The binder covered a largely helical surface of PhoP, the bacterial alkaline phosphatase synthesis transcriptional regulatory protein. On this surface, valine, isoleucine, leucine and methionine side chains formed a nonpolar patch bordered by charged residues. The binder, a 66-residue minibinder, met it with two helices, two strands and a loop.

Target sequence: MDDGKTILIVDDDEYFVKLLADELGDEGYTTKHASNGVEAILVLKHLKPSLIILDIVMPVMDGMEVLGPIVRRYEDVPVILHSSYEDFKKDFKSWSADAYLVKSPDFRELKGVIRSLLSKNRRRRPSRLPQPGV

Starting binder sequence: SPIEEAIDAVLDALDAGDPIADLEVRPAPDAPDGDEVEVLYRGRVIPKADWPRYMREAIRRLYEAQ

Backbone model:
Amino acid sequence: MDDGKTILIVDDDEYFVKLLADELGDEGYTTKHASNGVEAILVLKHLKPSLIILDIVMPVMDGMEVLGPIVRRYEDVPVILHSSYEDFKKDFKSWSADAYLVKSPDFRELKGVIRSLLSKNRRRRPSRLPQPGV
Amino acid sequence: SPIEEAIDAVLDALDAGDPIADLEVRPAPDAPDGDEVEVLYRGRVIPKADWPRYMREAIRRLYEAQ
Repeated sequence: MDDGKTILIVDDDEYFVKLLADELGDEGYTTKHASNGVEAILVLKHLKPSLIILDIVMPVMDGMEVLGPIVRRYEDVPVILHSSYEDFKKDFKSWSADAYLVKSPDFRELKGVIRSLLSKNRRRRPSRLPQPGV
Repeated sequence: SPIEEAIDAVLDALDAGDPIADLEVRPAPDAPDGDEVEVLYRGRVIPKADWPRYMREAIRRLYEAQ
């Protein structure tokens, strides 16, 4: 439908990326892919996505290493952390993301969060308080 | 964190054209909307497979320049 809604998928699992891109394409989104944190931060120098879906565990440079830089540099772009693991919800660094979702074979929750975040023109404020574990 | 600060510093250097990283990022010539990029090292386009190596080197140089 609309070329103004590009989603960047940052994930090293090419099979999962293809499934997710197909699901989001069915919703009318355009998707772009980066296979690690280095690709993501370099592509973002010129790509201007409407939303980023960021995996945490990736080779080379993981999602937690790039989350802060991405959030600080692209304040108008929502970021969803999308992980196979619940454990990173307790890491205070994950709190700068707009949402944290555990990967599921059912994409309904992810699609709902995407729609919610894209319908709001949010401004994120990265946490500056060094208070872990709350 | 130190790694996040180093990443920020590399990105700042790239934005400013600072040669400390020896890297340049520009829109790929076949990407009409700037959706893809190419990365150059000392004026030569490097393959995407090499991007991590050159990024790690840029980060290392910035740690050492502190």

Nothing was measured in the laboratory: every structure and outcome here is a computed prediction. At each step, a script edited the running best, which was initially the starting design.

## Step 1: I20A and R61A

With I20A and R61A, predicted binding to the target rose. Neither binder position, 20 in a loop or 61 in helix 2, had a consistent target contact before or after. The contacts therefore did not explain the gain, and neither edit could be credited alone. Both were carried forward.

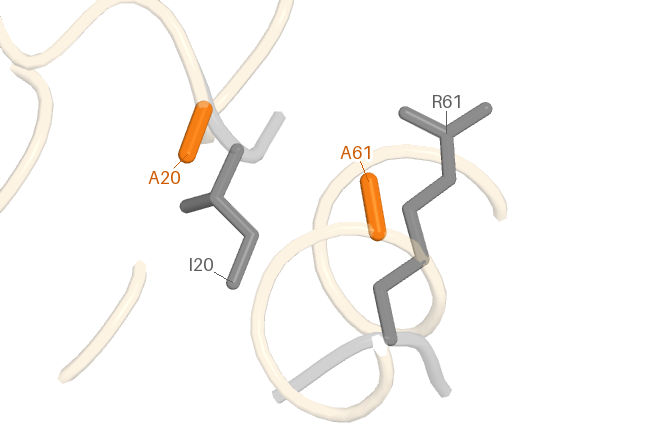
Binder edits I20A and R61A, with old side chains gray and new ones orange; target residues, blue in close-ups, are too distant to appear here. Only one of the repeated predictions is pictured each time, with dashes for its possible hydrogen bonds; the text follows the consensus of the predictions, so the two can differ.

## Step 2: S1R and P27T

Judged against the running best, the S1R and P27T variant's modelled hold was neither firmer nor looser. The binder's first residue traded a glancing contact with target K93 for one with F92. In strand 1, P27 had rested against target H46, which threonine only grazed. Neither edit was kept.

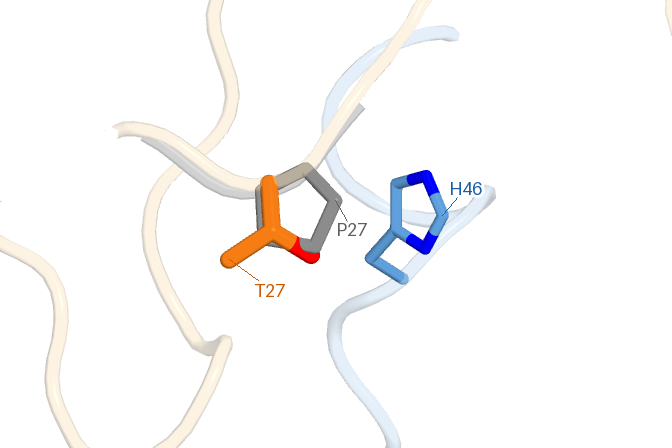
Binder edit P27T beside target H46.

## Step 3: M55A

The M55A variant was predicted to underperform the running best by a wide margin. From helix 2, the binder's methionine had reached target V38, I41 and L42, whereas alanine reached only V38. Shortening the side chain probably left part of this nonpolar patch uncovered. Methionine was retained.

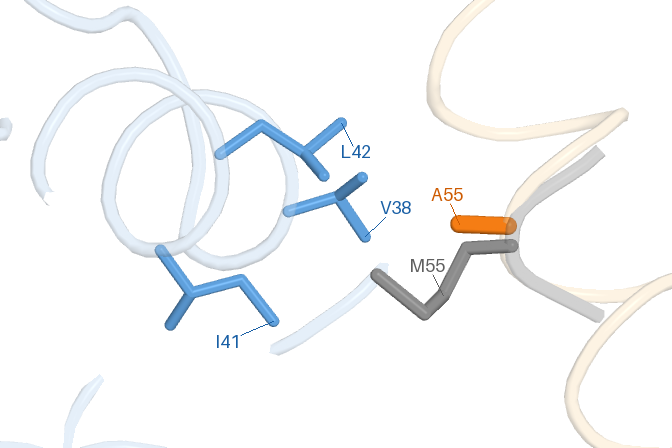
Binder edit M55A with target V38, I41 and L42.

## Step 4: I3L

Placed in the running best, I3L seemed inconsequential for predicted binding. Both side chains at this helix 1 position lay against target E65. Isoleucine and leucine differ in branching but match in size, which may explain why either served. I3 stayed.

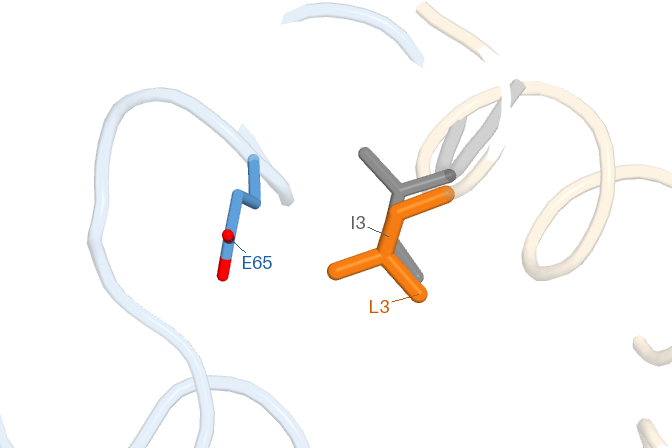
Binder edit I3L next to target E65.

## Step 5: R26K

When R26K was introduced, computed binding stayed about the same. Arginine in the binder's strand 1 only brushed target H46, and lysine did likewise. The exchange preserved both the positive charge and this marginal contact, and it was not adopted.

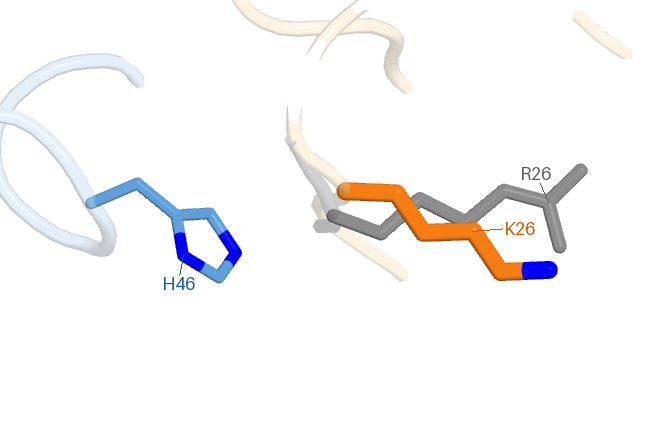
Binder edit R26K near target H46.

## Step 6: A21I

Given A21I, predicted binding rose. This binder loop position did not engage the target consistently as either alanine or isoleucine. The larger, branched side chain might have steadied the binder's own fold, but the interface contacts offered no explanation. A21I joined the running best.

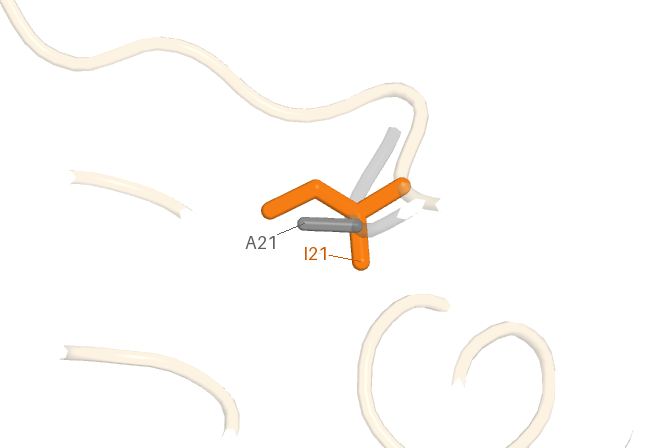
Binder edit A21I, with no target residue near enough to draw.

## Step 7: D15K

Against the running best, the D15K variant's predicted hold was far looser. D15 in helix 1 had formed salt bridges with target K45 and R73, while lysine merely skimmed K45. The reversal put a positive charge beside two others, probably turning attraction into repulsion.

Binder D35 also lost its salt bridge to target K32. Gains elsewhere, including a bridge from binder D8 to target R73, evidently did not compensate, and D15 was retained.

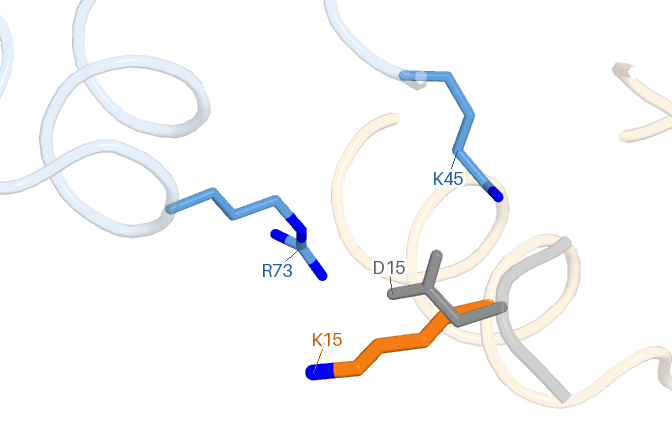
Binder edit D15K with target K45 and R73.

## Step 8: W51A and M55F

Together, W51A and M55F underperformed the running best in the prediction. In helix 2, W51 had lain against target E39 and L42, but alanine made only faint contact with V38 and L42. F55 kept methionine's contacts with target V38, I41 and L42 and added M61. Binder D8 also gained a salt bridge to target R73, and binder P52 a contact with target V38.

Losing the broad tryptophan ring may have outweighed these additions, although this step could not separate the edits. The pair was set aside.

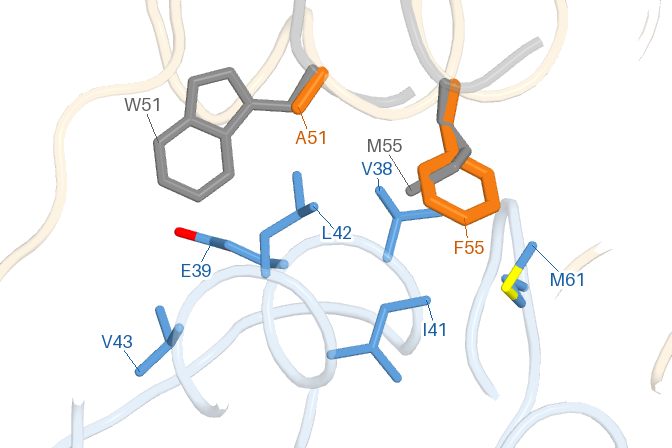
Binder edits W51A and M55F among target V38, E39, I41, L42, V43 and M61.

## Step 9: D22E and I46H

In the running best, D22E and I46H appeared favorable to modelled binding. Both lay in binder loops, without lasting target contact before or after. Elsewhere, binder E36 took over the salt bridge to target K32 from binder D35, and binder W51 gained contact with target V43. The benefit may thus have been indirect, and could not be assigned to either edit. Both were carried forward.

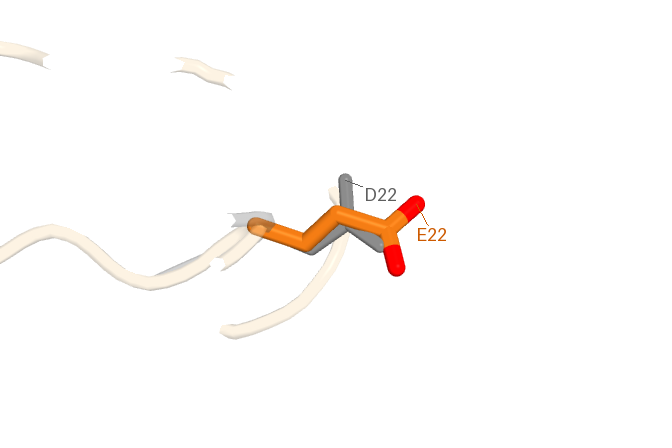
Binder edit D22E, with the target too far away to be shown.

## Step 10: D8E and E36K

When D8E and E36K were introduced, predicted binding weakened. In helix 1, E8 preserved aspartate's contacts with target P69, R72 and R73 and added a salt bridge to R73. In the loop, K36 lost glutamate's bridge to target K32 and only grazed target H46 and L47. Binder K48 gained a hydrogen bond to the backbone of target H33.

The charge reversal was a plausible cause of the decline, but it was not tested alone. Neither edit was kept.

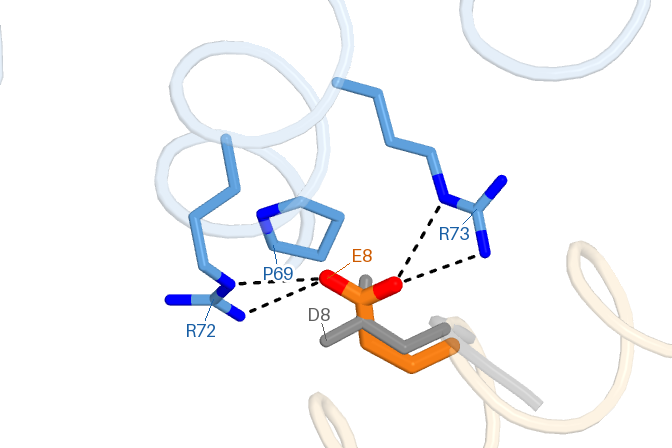
Binder edit D8E with target P69, R72 and R73.

## Step 11: D12N and K48M

With D12N and K48M, predicted binding dropped sharply. D12 in helix 1 had formed a salt bridge with target R73, and K48 in helix 2 had lain against target E39 and paired with its charge. The variant could not be placed reliably on the target, so its contacts were unknown. Removing both charge pairs probably hurt, in shares that could not be resolved. Both edits were discarded.

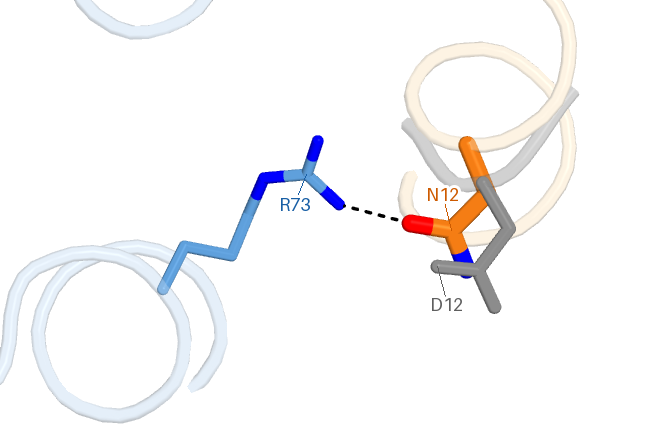
Binder edit D12N beside target R73.

## Step 12: D35E and M55A

Compared with the running best, the D35E and M55A variant had a much looser computed hold. Binder loop residue D35 had touched target V43, whereas E35 found no regular partner. Binder E36 gained contact with target L47.

By now M55 rested only against target V38, as did A55, so the contacts explained little of the loss. The severe effect of M55A alone in step 3 nevertheless made it the likelier cause. The running best was unchanged.

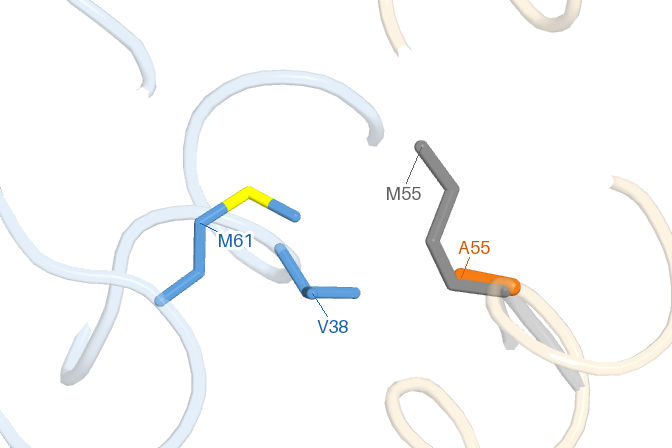
Binder edit M55A with target V38 and M61.

## Step 13: V37A

The V37A variant fell far short of the running best in predicted binding. V37 in strand 2 had nestled against target V43 and H46, and with alanine no dependable arrangement of the complex emerged. That removing two methyl groups cost so much suggested that this close fit anchored the strand. Valine stayed.

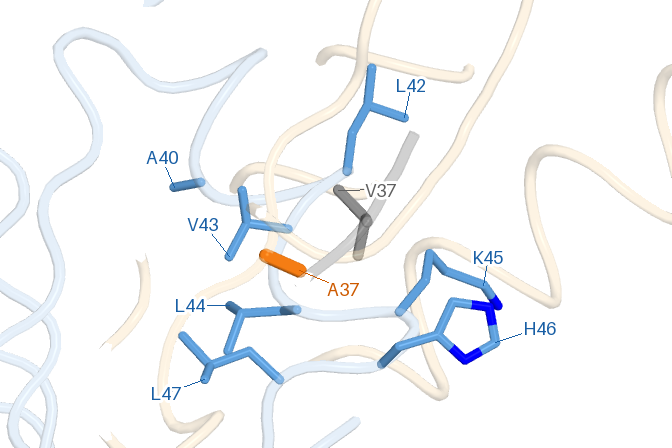
Binder edit V37A, laid onto the earlier design's pose, with target residues including L42, V43, H46 and L47.

## Step 14: I7V

The edit I7V seemed to make little difference to predicted binding. In helix 1, valine kept isoleucine's contacts with target M61 and P69 and added I41. Binder G34 gained a backbone hydrogen bond with target L47 and binder D35 a contact with target K32, while binder K48 lost its salt bridge to target E39. A slightly smaller branched side chain apparently sufficed, but I7 was retained.

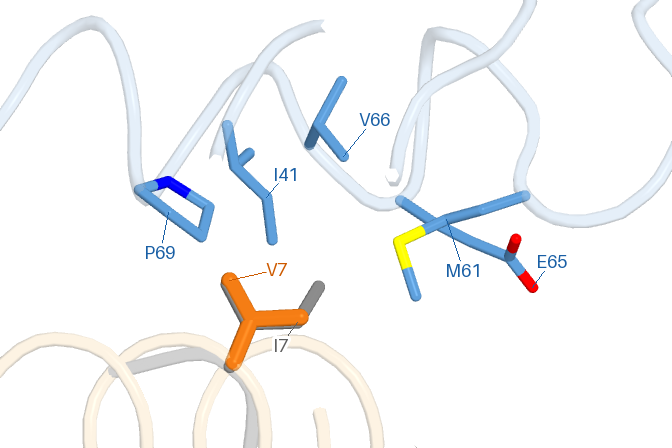
Binder edit I7V among target I41, M61, E65, V66 and P69.

## Step 15: L11F and D12P

Once L11F and D12P were introduced into helix 1, modelled binding weakened greatly. F11 kept leucine's contact with target R73 and also reached I41, P69 and Y74, but P12 lost aspartate's salt bridge to R73. The backbone hydrogen bond between binder D8 and target R73 also disappeared, as did the bridge between binder K48 and target E39.

Proline lacks the amide hydrogen that a helix uses for bonding, so it may have distorted helix 1, although crowding by phenylalanine could not be excluded. Neither edit was kept.

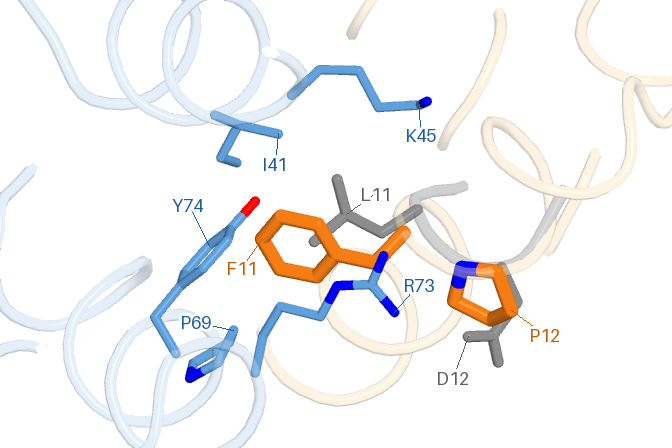
Binder edits L11F and D12P with target I41, K45, P69, R73 and Y74.

## Step 16: M55F

Given M55F alone, predicted binding rose. Where methionine in the running best met only target V38, phenylalanine spanned V38, I41, L42 and M61. Binder K48 also gained a hydrogen bond to the backbone of target H33.

The ring probably covered the nonpolar patch more fully, consistent with alanine's poor showing here. This also pointed to W51A as the liability in step 8, although the surrounding sequence had since changed. M55F was carried forward.

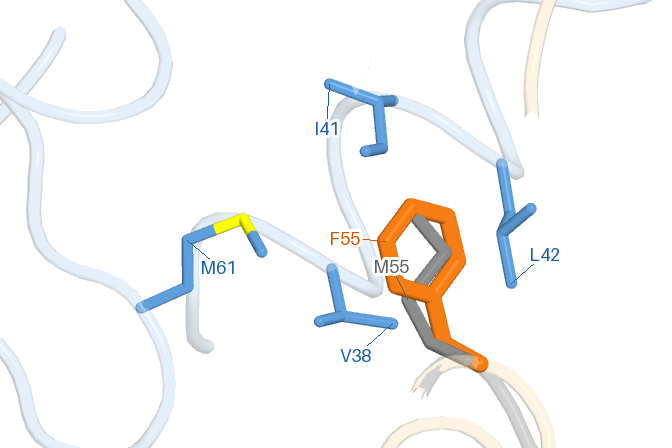
Binder edit M55F with target V38, I41, L42 and M61.

## Step 17: I3Y and I7Y

Judged against the running best, the I3Y and I7Y variant's predicted hold was looser. In helix 1, Y3 lay against target E65, as isoleucine had. Y7 left target M61 and P69 for E65 and V66, forming a hydrogen bond to E65. Binder D8 and L11 gained contacts with target P69 and I41, respectively, while binder L14 lost target K45.

Tyrosine may have been too bulky for the space that isoleucine and valine fitted at position 7, though neither edit was tested alone. Both were dropped.

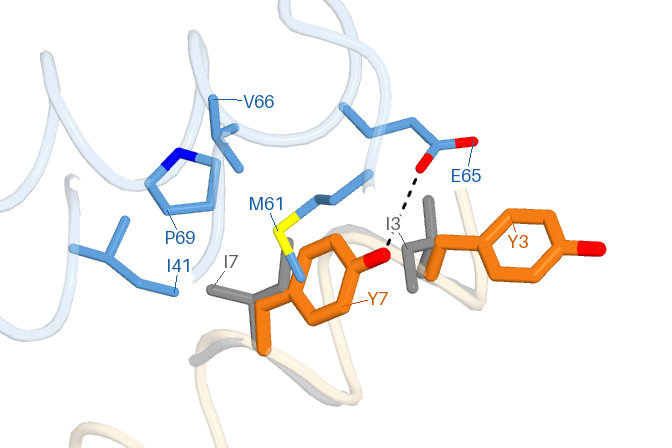
Binder edits I3Y and I7Y among target I41, M61, E65, V66 and P69.

## The final design and what the predictions favored

The overall best was the design from step 16, carrying I20A, A21I, D22E, I46H, M55F and R61A. It was predicted to bind far better than the start, and its interface was modelled with confidence.

Final binder sequence: SPIEEAIDAVLDALDAGDPAIELEVRPAPDAPDGDEVEVLYRGRVHPKADWPRYFREAIRALYEAQ

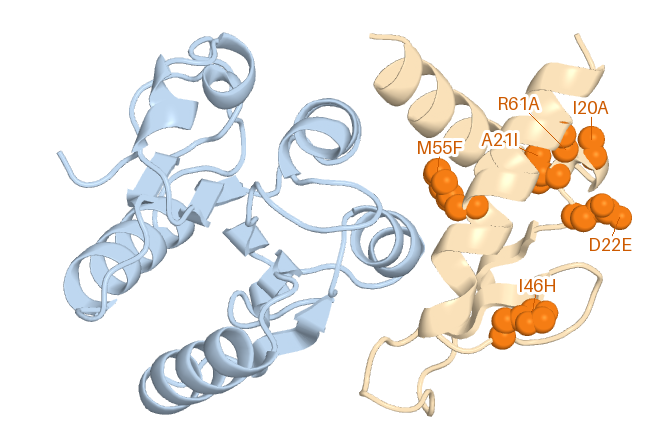
The whole final complex, with the target pale blue, the binder pale orange and side chains that differ from the start as orange spheres.

The predictions favored large nonpolar side chains on binder helix 2: phenylalanine at 55 over target V38, I41, L42 and M61, and probably tryptophan at 51 against target E39, L42 and V43. Compact, branched side chains suited other sites, with valine at binder position 37 against target V43 and H46, and isoleucine or valine at 7 against target M61 and P69.

Around this core, they favored complementary charges. Binder E4, D8, D12 and D15 faced the basic group of target K45, R72 and R73, with the clearest evidence for D15, while binder K48 paired with target E39. The substitutions I3L, R26K and the pair S1R and P27T were tolerated, and several edits away from the interface helped for reasons that remained unclear.

The changes most clearly disfavored were alanine at binder position 37 or 55 and a positive charge at 15. Paired edits also argued, less directly, against alanine at 51, lysine at 36, proline at 12, tyrosines at 3 and 7, and removing the charges at 12 and 48 together.